# Nanobody design against a NADAR domain-containing protein

The target was a NADAR domain-containing protein from a marine sediment metagenome.

Target sequence: MNTIDSFRGTYAFFSNFYPAKVTYNGYTYQTSEHAFQAAKTTNKKDHDYIVNATLKQVKARSREIKSRWRPDWHSVKTVIMAEIVYHKFDQNPSLCARLKATGDAILIEGNWWRDTYWGVYEGKGKNMLGKVLMIVRNNL

Starting nanobody, numbered sequentially along the chain: QVQLVESGGGLVQPGRSLRLSCAASGYNLKRQAHAWYRQAPGKQRELVASILPHIMPIYADSVKGRFTISRDNGKNTVYLQMNSLKPEDTAVYYCNVINSIYWGQGTQVTVSS

Co-folded model of the target and the binder:
């Protein structure tokens, strides 16, 4: 199959919520989602608040501090995602091998929660996470 | 102390080229993600191009194929080569280290039709 369009089951490891430690900017996060949400923060207190969250809490905690996110967040979020995803696979050799094993398959974050920036909902979306994964696959 | 200094801006006619430089001091740029941003009057600052230590550069759609970001780790400098300039490229151009608060002062690029 030349297209993988669900990041569940066999391909759950593509999800930012998959339990894989990633070290980014000198801190080791329990998931790439924690790393991504923590990257929004501008001080240690907010950073600690995010990184100490459970997976269920991490997005909600980020929203609580939205007024204190780095002001350029929308401009940098895709670059930051690309760096975090690169480190996730570079630092986890079994996941790196599984990513490379997908060869040239098209990776699409299909979703039901209407995310059209990072993924695809009902055939629409920029699929930016899928694109980042494919770029990272080629640079590992 | 970290400093970023942009240079190379100016007034040019449409279709011409400019090369912007962002010289860094006070840290080693080869391990950091860098970006060029631009801000036109009355508009929000937008990402133009980024260069990461481990993957290919990322470009805004409006500049893809015309602009090239690069770096010279020996000179601790990031470059933006801007070809086929258009009036809509008129803006102040800033460089930034993605993971920090350090910004340069900006360099004006004006493309007059």

All structures and outcomes below were predicted computationally, and none was tested experimentally.

## Step 1: H54F

The first replacement put phenylalanine at His54 in CDR2, which had no assignable contacts because the starting nanobody could not be placed reliably on the target. The variant was about level by the score. Its placement remained uncertain, and the starting design stayed as the incumbent, the best design so far.

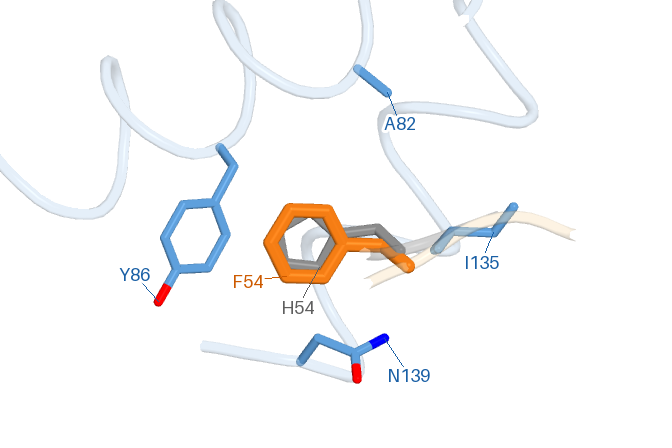
H54F near target Ala82, Tyr86, Ile135 and Asn139 (blue), with the old side chain (gray) overlaid on the pose of the new one (orange). Each close-up shows one of several predicted models, with close polar atoms joined by dashes; the description keeps to bonds found in a majority of the models.

## Step 2: L52F

Leu52 in CDR2, likewise without defined contacts, became phenylalanine. This design was far superior by the score and became the incumbent. Phe52 lay against Val79, Ala82 and Glu83 on a target helix, where its broad ring probably supplied a hydrophobic anchor that leucine had not.

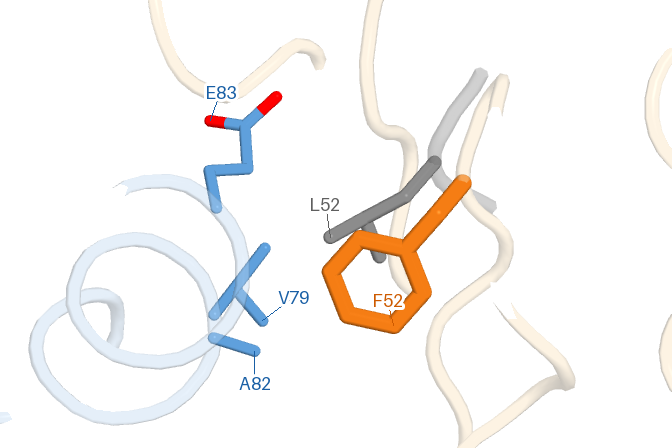
L52F beside target Val79, Ala82 and Glu83.

## Step 3: I98V/I101L

In CDR3, Ile98 touched target Val76, Val79 and Ile80 and made a backbone hydrogen bond to Arg70, while the binder's Ile101 grazed target Arg70 and Asp72. Their replacement by valine and leucine proved superior by the score and was kept. Val98 lost only the contact with target Val76, and Leu101 rested more fully on target Arg70. That closer fit may have helped, although neither replacement was tested alone.

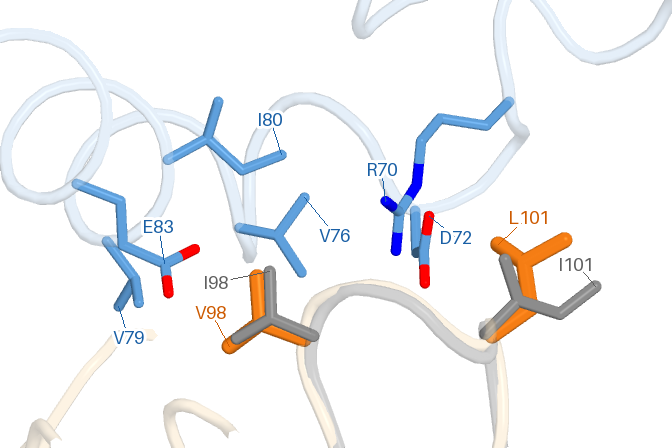
I98V/I101L among target Arg70, Asp72, Val76, Val79, Ile80 and Glu83.

## Step 4: S50A/N99Y

Ser50 in CDR2 brushed target Val79, and Asn99 in CDR3 hydrogen-bonded to target Tyr24, Asn25 and Glu83. With alanine and tyrosine in their places, the design was superior by the score and took over as incumbent. Ala50 remained a marginal contact and Tyr99 had no stable partner, so the contacts did not explain the gain.

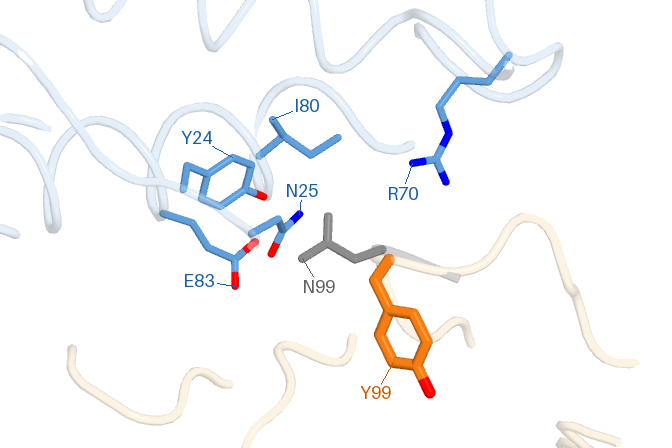
N99Y with target Tyr24, Asn25, Arg70, Ile80 and Glu83.

## Step 5: H54G

The binder's His54, which now leaned on target Tyr86, was reduced to glycine. The result was far inferior by the score and was discarded. Gly54 only skimmed target Ile135 and Asn139, and the nanobody shifted. Its Arg31 and Ala33 gained polar bonds to target Glu83, His87 and Asp90, but framework Tyr37 and Leu47 left target Ser75 and Thr78. Here the new bonds apparently did not offset the lost packing.

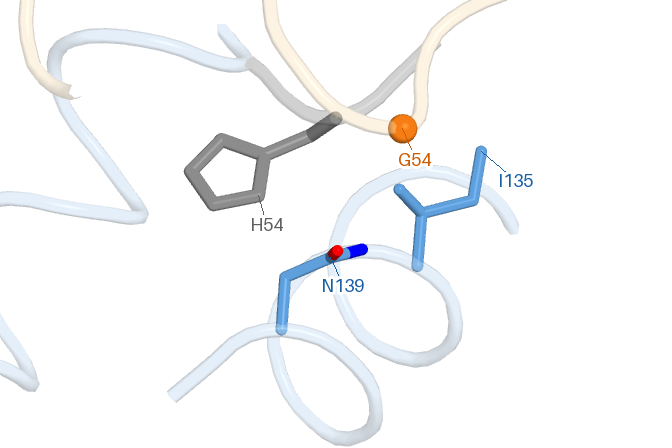
H54G near target Ile135 and Asn139, with the old binder overlaid on the new pose.

## Step 6: A35F/I55L/L101I

Each binder loop received a replacement. Ala35 in CDR1 had grazed target Val79, Ile55 in CDR2 had sat against target Tyr86, Ile135 and Asn139, and Leu101 in CDR3 had touched target Arg70. By the score the combination was far inferior, and the incumbent stood. Phe35 met target Val76 and Val79, Leu55 traded target Ile135 for Ala82 and Val136, and Ile101 kept the same partner. Added bulk at 35 or altered branching at 55 may have spoiled the fit despite the extra contacts.

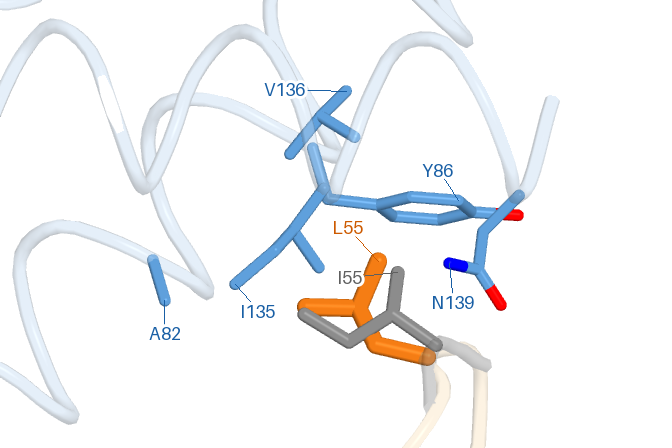
I55L among target Ala82, Tyr86, Ile135, Val136 and Asn139.

## Step 7: F52I/I55L/L101F

I55L was next combined with replacements of Phe52, which covered target Val79, Ala82 and Glu83, and Leu101, which met target Arg70. Far inferior by the score, the variant was dropped. Ile52 reached only target Val79, Leu55 again missed target Ile135, and Phe101 spread over target Arg70, Pro71 and Asp72. Loss of the ring at 52 was a plausible cause given step 2, but was not isolated.

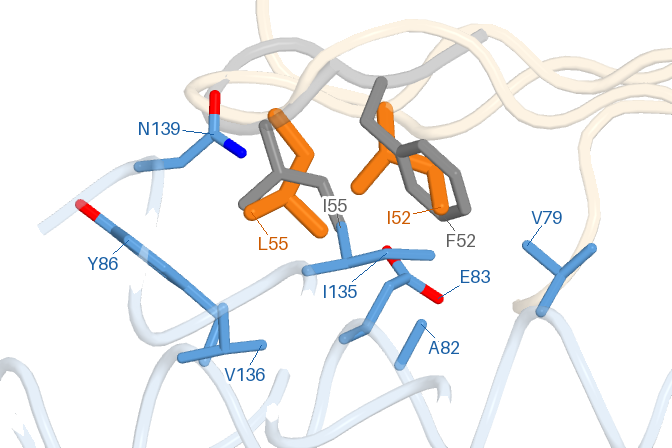
F52I/I55L with target Val79, Ala82, Glu83, Tyr86, Ile135, Val136 and Asn139.

## Step 8: H54G/V98I

Glycine replaced His54, the partner of target Tyr86, while Val98, lying on target Val79 and Ile80, reverted to isoleucine. The pair was inferior to the incumbent by the score and was not kept. The nanobody shifted much as in step 5, and Ile98 regained target Val76. This extra hydrophobic contact may have softened the loss seen with H54G alone.

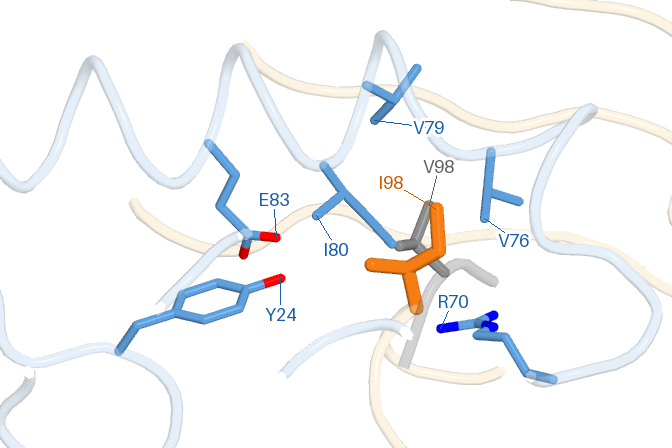
V98I with target Tyr24, Arg70, Val76, Val79, Ile80 and Glu83.

## Step 9: I55V/I58Y/L101K

The binder's Ile55 and Ile58, both touching target Ile135, became valine and tyrosine, and its Leu101, beside target Arg70, became lysine. The incumbent remained, as this design was far inferior by the score. No reliable placement emerged. Disturbed hydrophobic packing and a positive charge beside arginine were both possible causes.

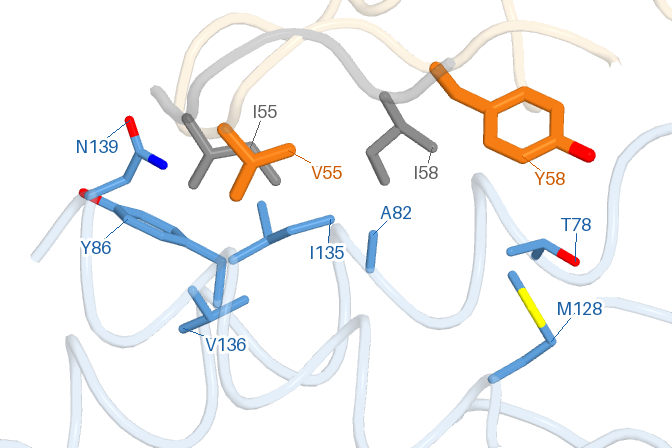
I55V/I58Y with target Thr78, Ala82, Tyr86, Met128, Ile135, Val136 and Asn139.

## Step 10: H54G/P57T/V98I

The replacements of step 8 were joined by threonine at Pro57, a CDR2 residue with no persistent target contact. The trio was superior by the score and became the incumbent. In a shifted pose, the Gly54 backbone hydrogen-bonded to target Asn139, and Ile98 lay on target Val76 and Ile80. Framework Tyr37 and Leu47 again left target Ser75 and Thr78, respectively, but in CDR1 Leu29 now met target Tyr24 and His87, and Lys30 met target Asp90.

Only P57T distinguished this design from that of step 8. Since Thr57 had no stable partner either, removing proline's backbone constraint may have let the glycine-containing loop settle differently.

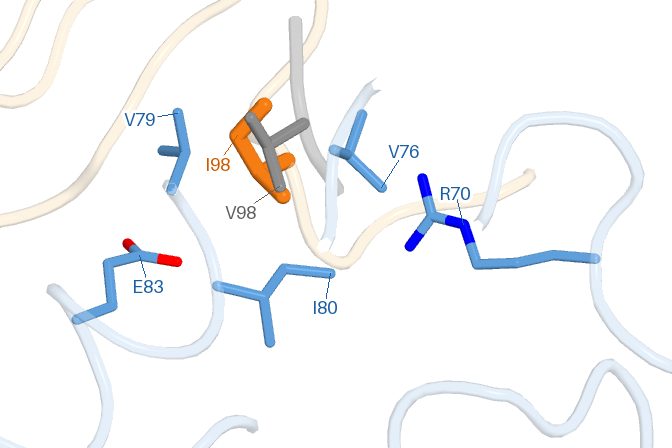
V98I with target Arg70, Val76, Val79, Ile80 and Glu83.

## Step 11: Q32H/I55D

Gln32 in CDR1, lightly touching target Glu83, became histidine, and the binder's Ile55, still against target Tyr86, Ile135 and Asn139, became aspartate. This pairing was inferior by the score and was set aside. Neither new residue held a contact, and the nanobody moved, regaining its earlier framework contacts but losing the packing of Leu29 and Lys30. A carboxylate probably suited the largely nonpolar patch poorly.

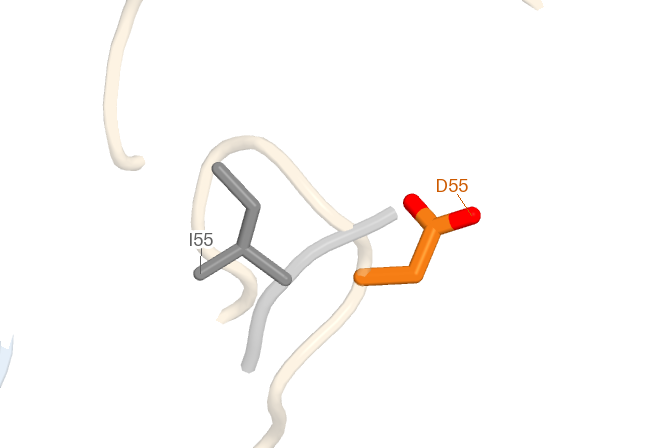
I55D, with the old binder overlaid on the new pose and no target residue near enough to draw.

## Step 12: K30S/F52Y

Serine replaced Lys30, which formed a salt bridge with target Asp90, and tyrosine replaced Phe52, now lying on target Ala82, Glu83 and Tyr86. The variant was inferior by the score, leaving the incumbent unchanged. Tyr52 kept the same partners, whereas Ser30 disengaged and neighbouring Leu29 and Arg31 also lost contacts. This pointed to the missing salt bridge, without excluding a cost from the added hydroxyl at 52.

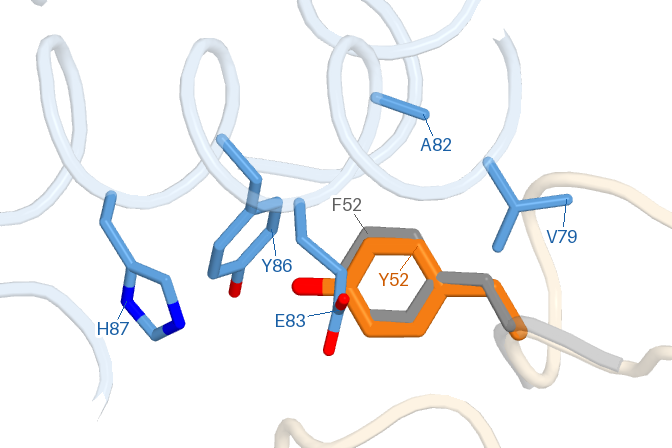
F52Y beside target Val79, Ala82, Glu83, Tyr86 and His87.

## Step 13: I55F

Ile55 alone was replaced, presenting phenylalanine to its patch of target Tyr86, Ile135 and Asn139. By the score the design was inferior, and it was not retained. Phe55 merely brushed target Asn139, and the pose changed as in step 11. The ring was probably too bulky, suggesting that shape mattered here as well as hydrophobicity.

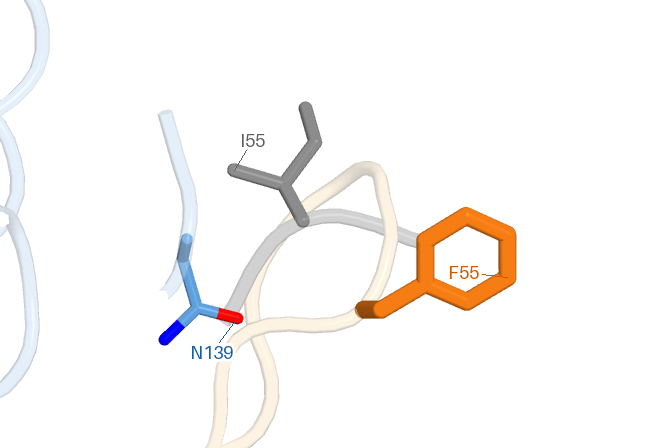
I55F near target Asn139, with the old binder overlaid on the new pose.

## Step 14: L29F/L101F

Two binder leucines became phenylalanine: Leu29, on target Tyr24 and His87, and Leu101, now on target Thr42 and Arg70. The outcome was far inferior by the score, so both leucines stayed. Phe29 found no lasting contact, Lys30 lost its salt bridge, and Phe101 exchanged target Arg70 for Thr41. The rings seemed to fit poorly, and new bonds from the binder's Arg31 and Tyr99 did not compensate.

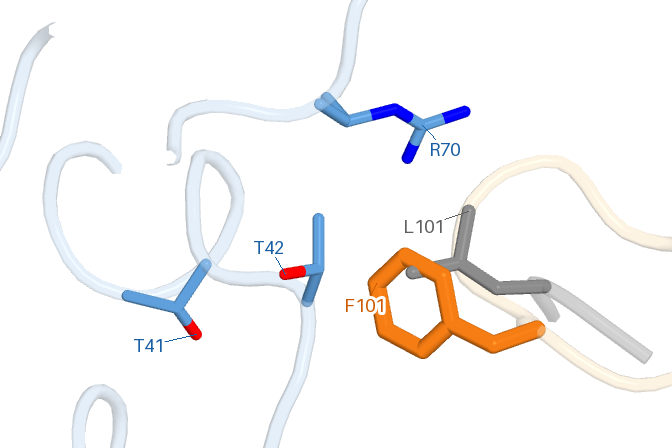
L101F beside target Thr41, Thr42 and Arg70.

## Step 15: A33E/L101I

The binder's Ala33, which touched target Glu83 and bonded to it through the backbone, became glutamate, while Leu101, on target Thr42 and Arg70, became isoleucine. This design was far inferior by the score and was rejected. Glu33 brought a negative charge close to target Glu83, Ile101 missed target Thr42, and a shift in pose removed the packing of Leu29 and Lys30. Charge repulsion was a likely cause, although L101I may have contributed.

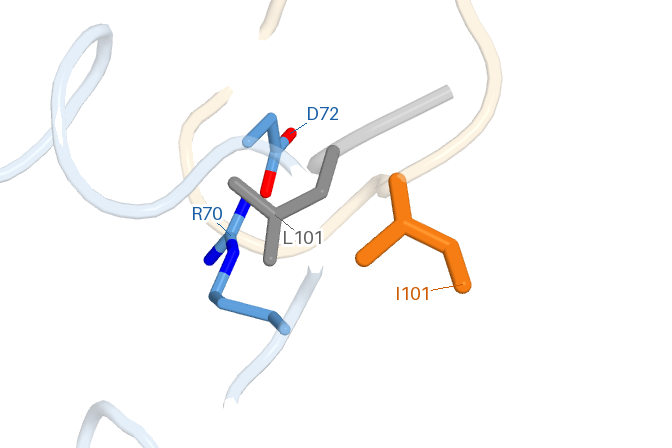
L101I near target Arg70 and Asp72, with the old binder overlaid on the new pose.

## The final design: S50A/L52F/H54G/P57T/N99Y/I101L

The best design came from step 10. It was far superior to the start by the score, and its interface was predicted with confidence.

Final sequence: QVQLVESGGGLVQPGRSLRLSCAASGYNLKRQAHAWYRQAPGKQRELVAAIFPGIMTIYADSVKGRFTISRDNGKNTVYLQMNSLKPEDTAVYYCNVIYSLYWGQGTQVTVSS

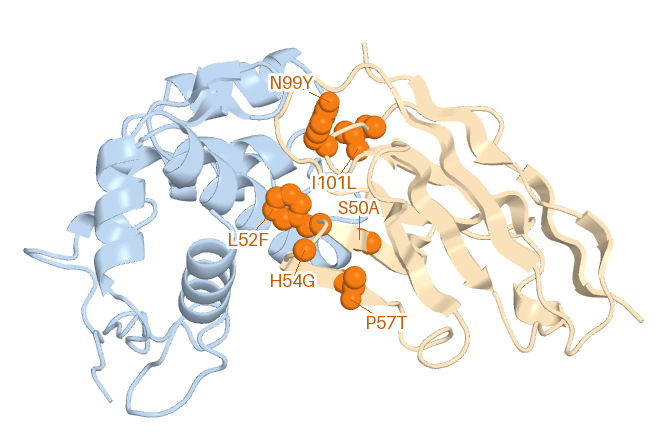
The final complex, with the target pale blue, the binder pale orange and side chains that differ from the start as orange spheres.

## What the predictions favored

The predictions favored a binder covering the target's helical face from Val76 to Asp90. The clearest preference was for phenylalanine at binder position 52, against target Ala82, Glu83 and Tyr86. Around it, Ile55 fitted target Tyr86, Ile135 and Asn139, Ile98 covered target Val76 and Ile80, and Leu101 rested on target Thr42 and Arg70. CDR1 contributed Leu29 against target Tyr24 and His87, positive Lys30 opposite target Asp90, and small Ala33 beside target Glu83. The binder's Gly54 was favored only when Thr57 accompanied it.

The predictions disfavored a bulky ring at binder position 55. Less certainly, because these replacements came in combinations, they argued against leucine, valine or aspartate at 55, losing the ring at 52 or the lysine at 30, enlarging the leucines at 29 and 101, and placing like charges beside target Glu83 or Arg70.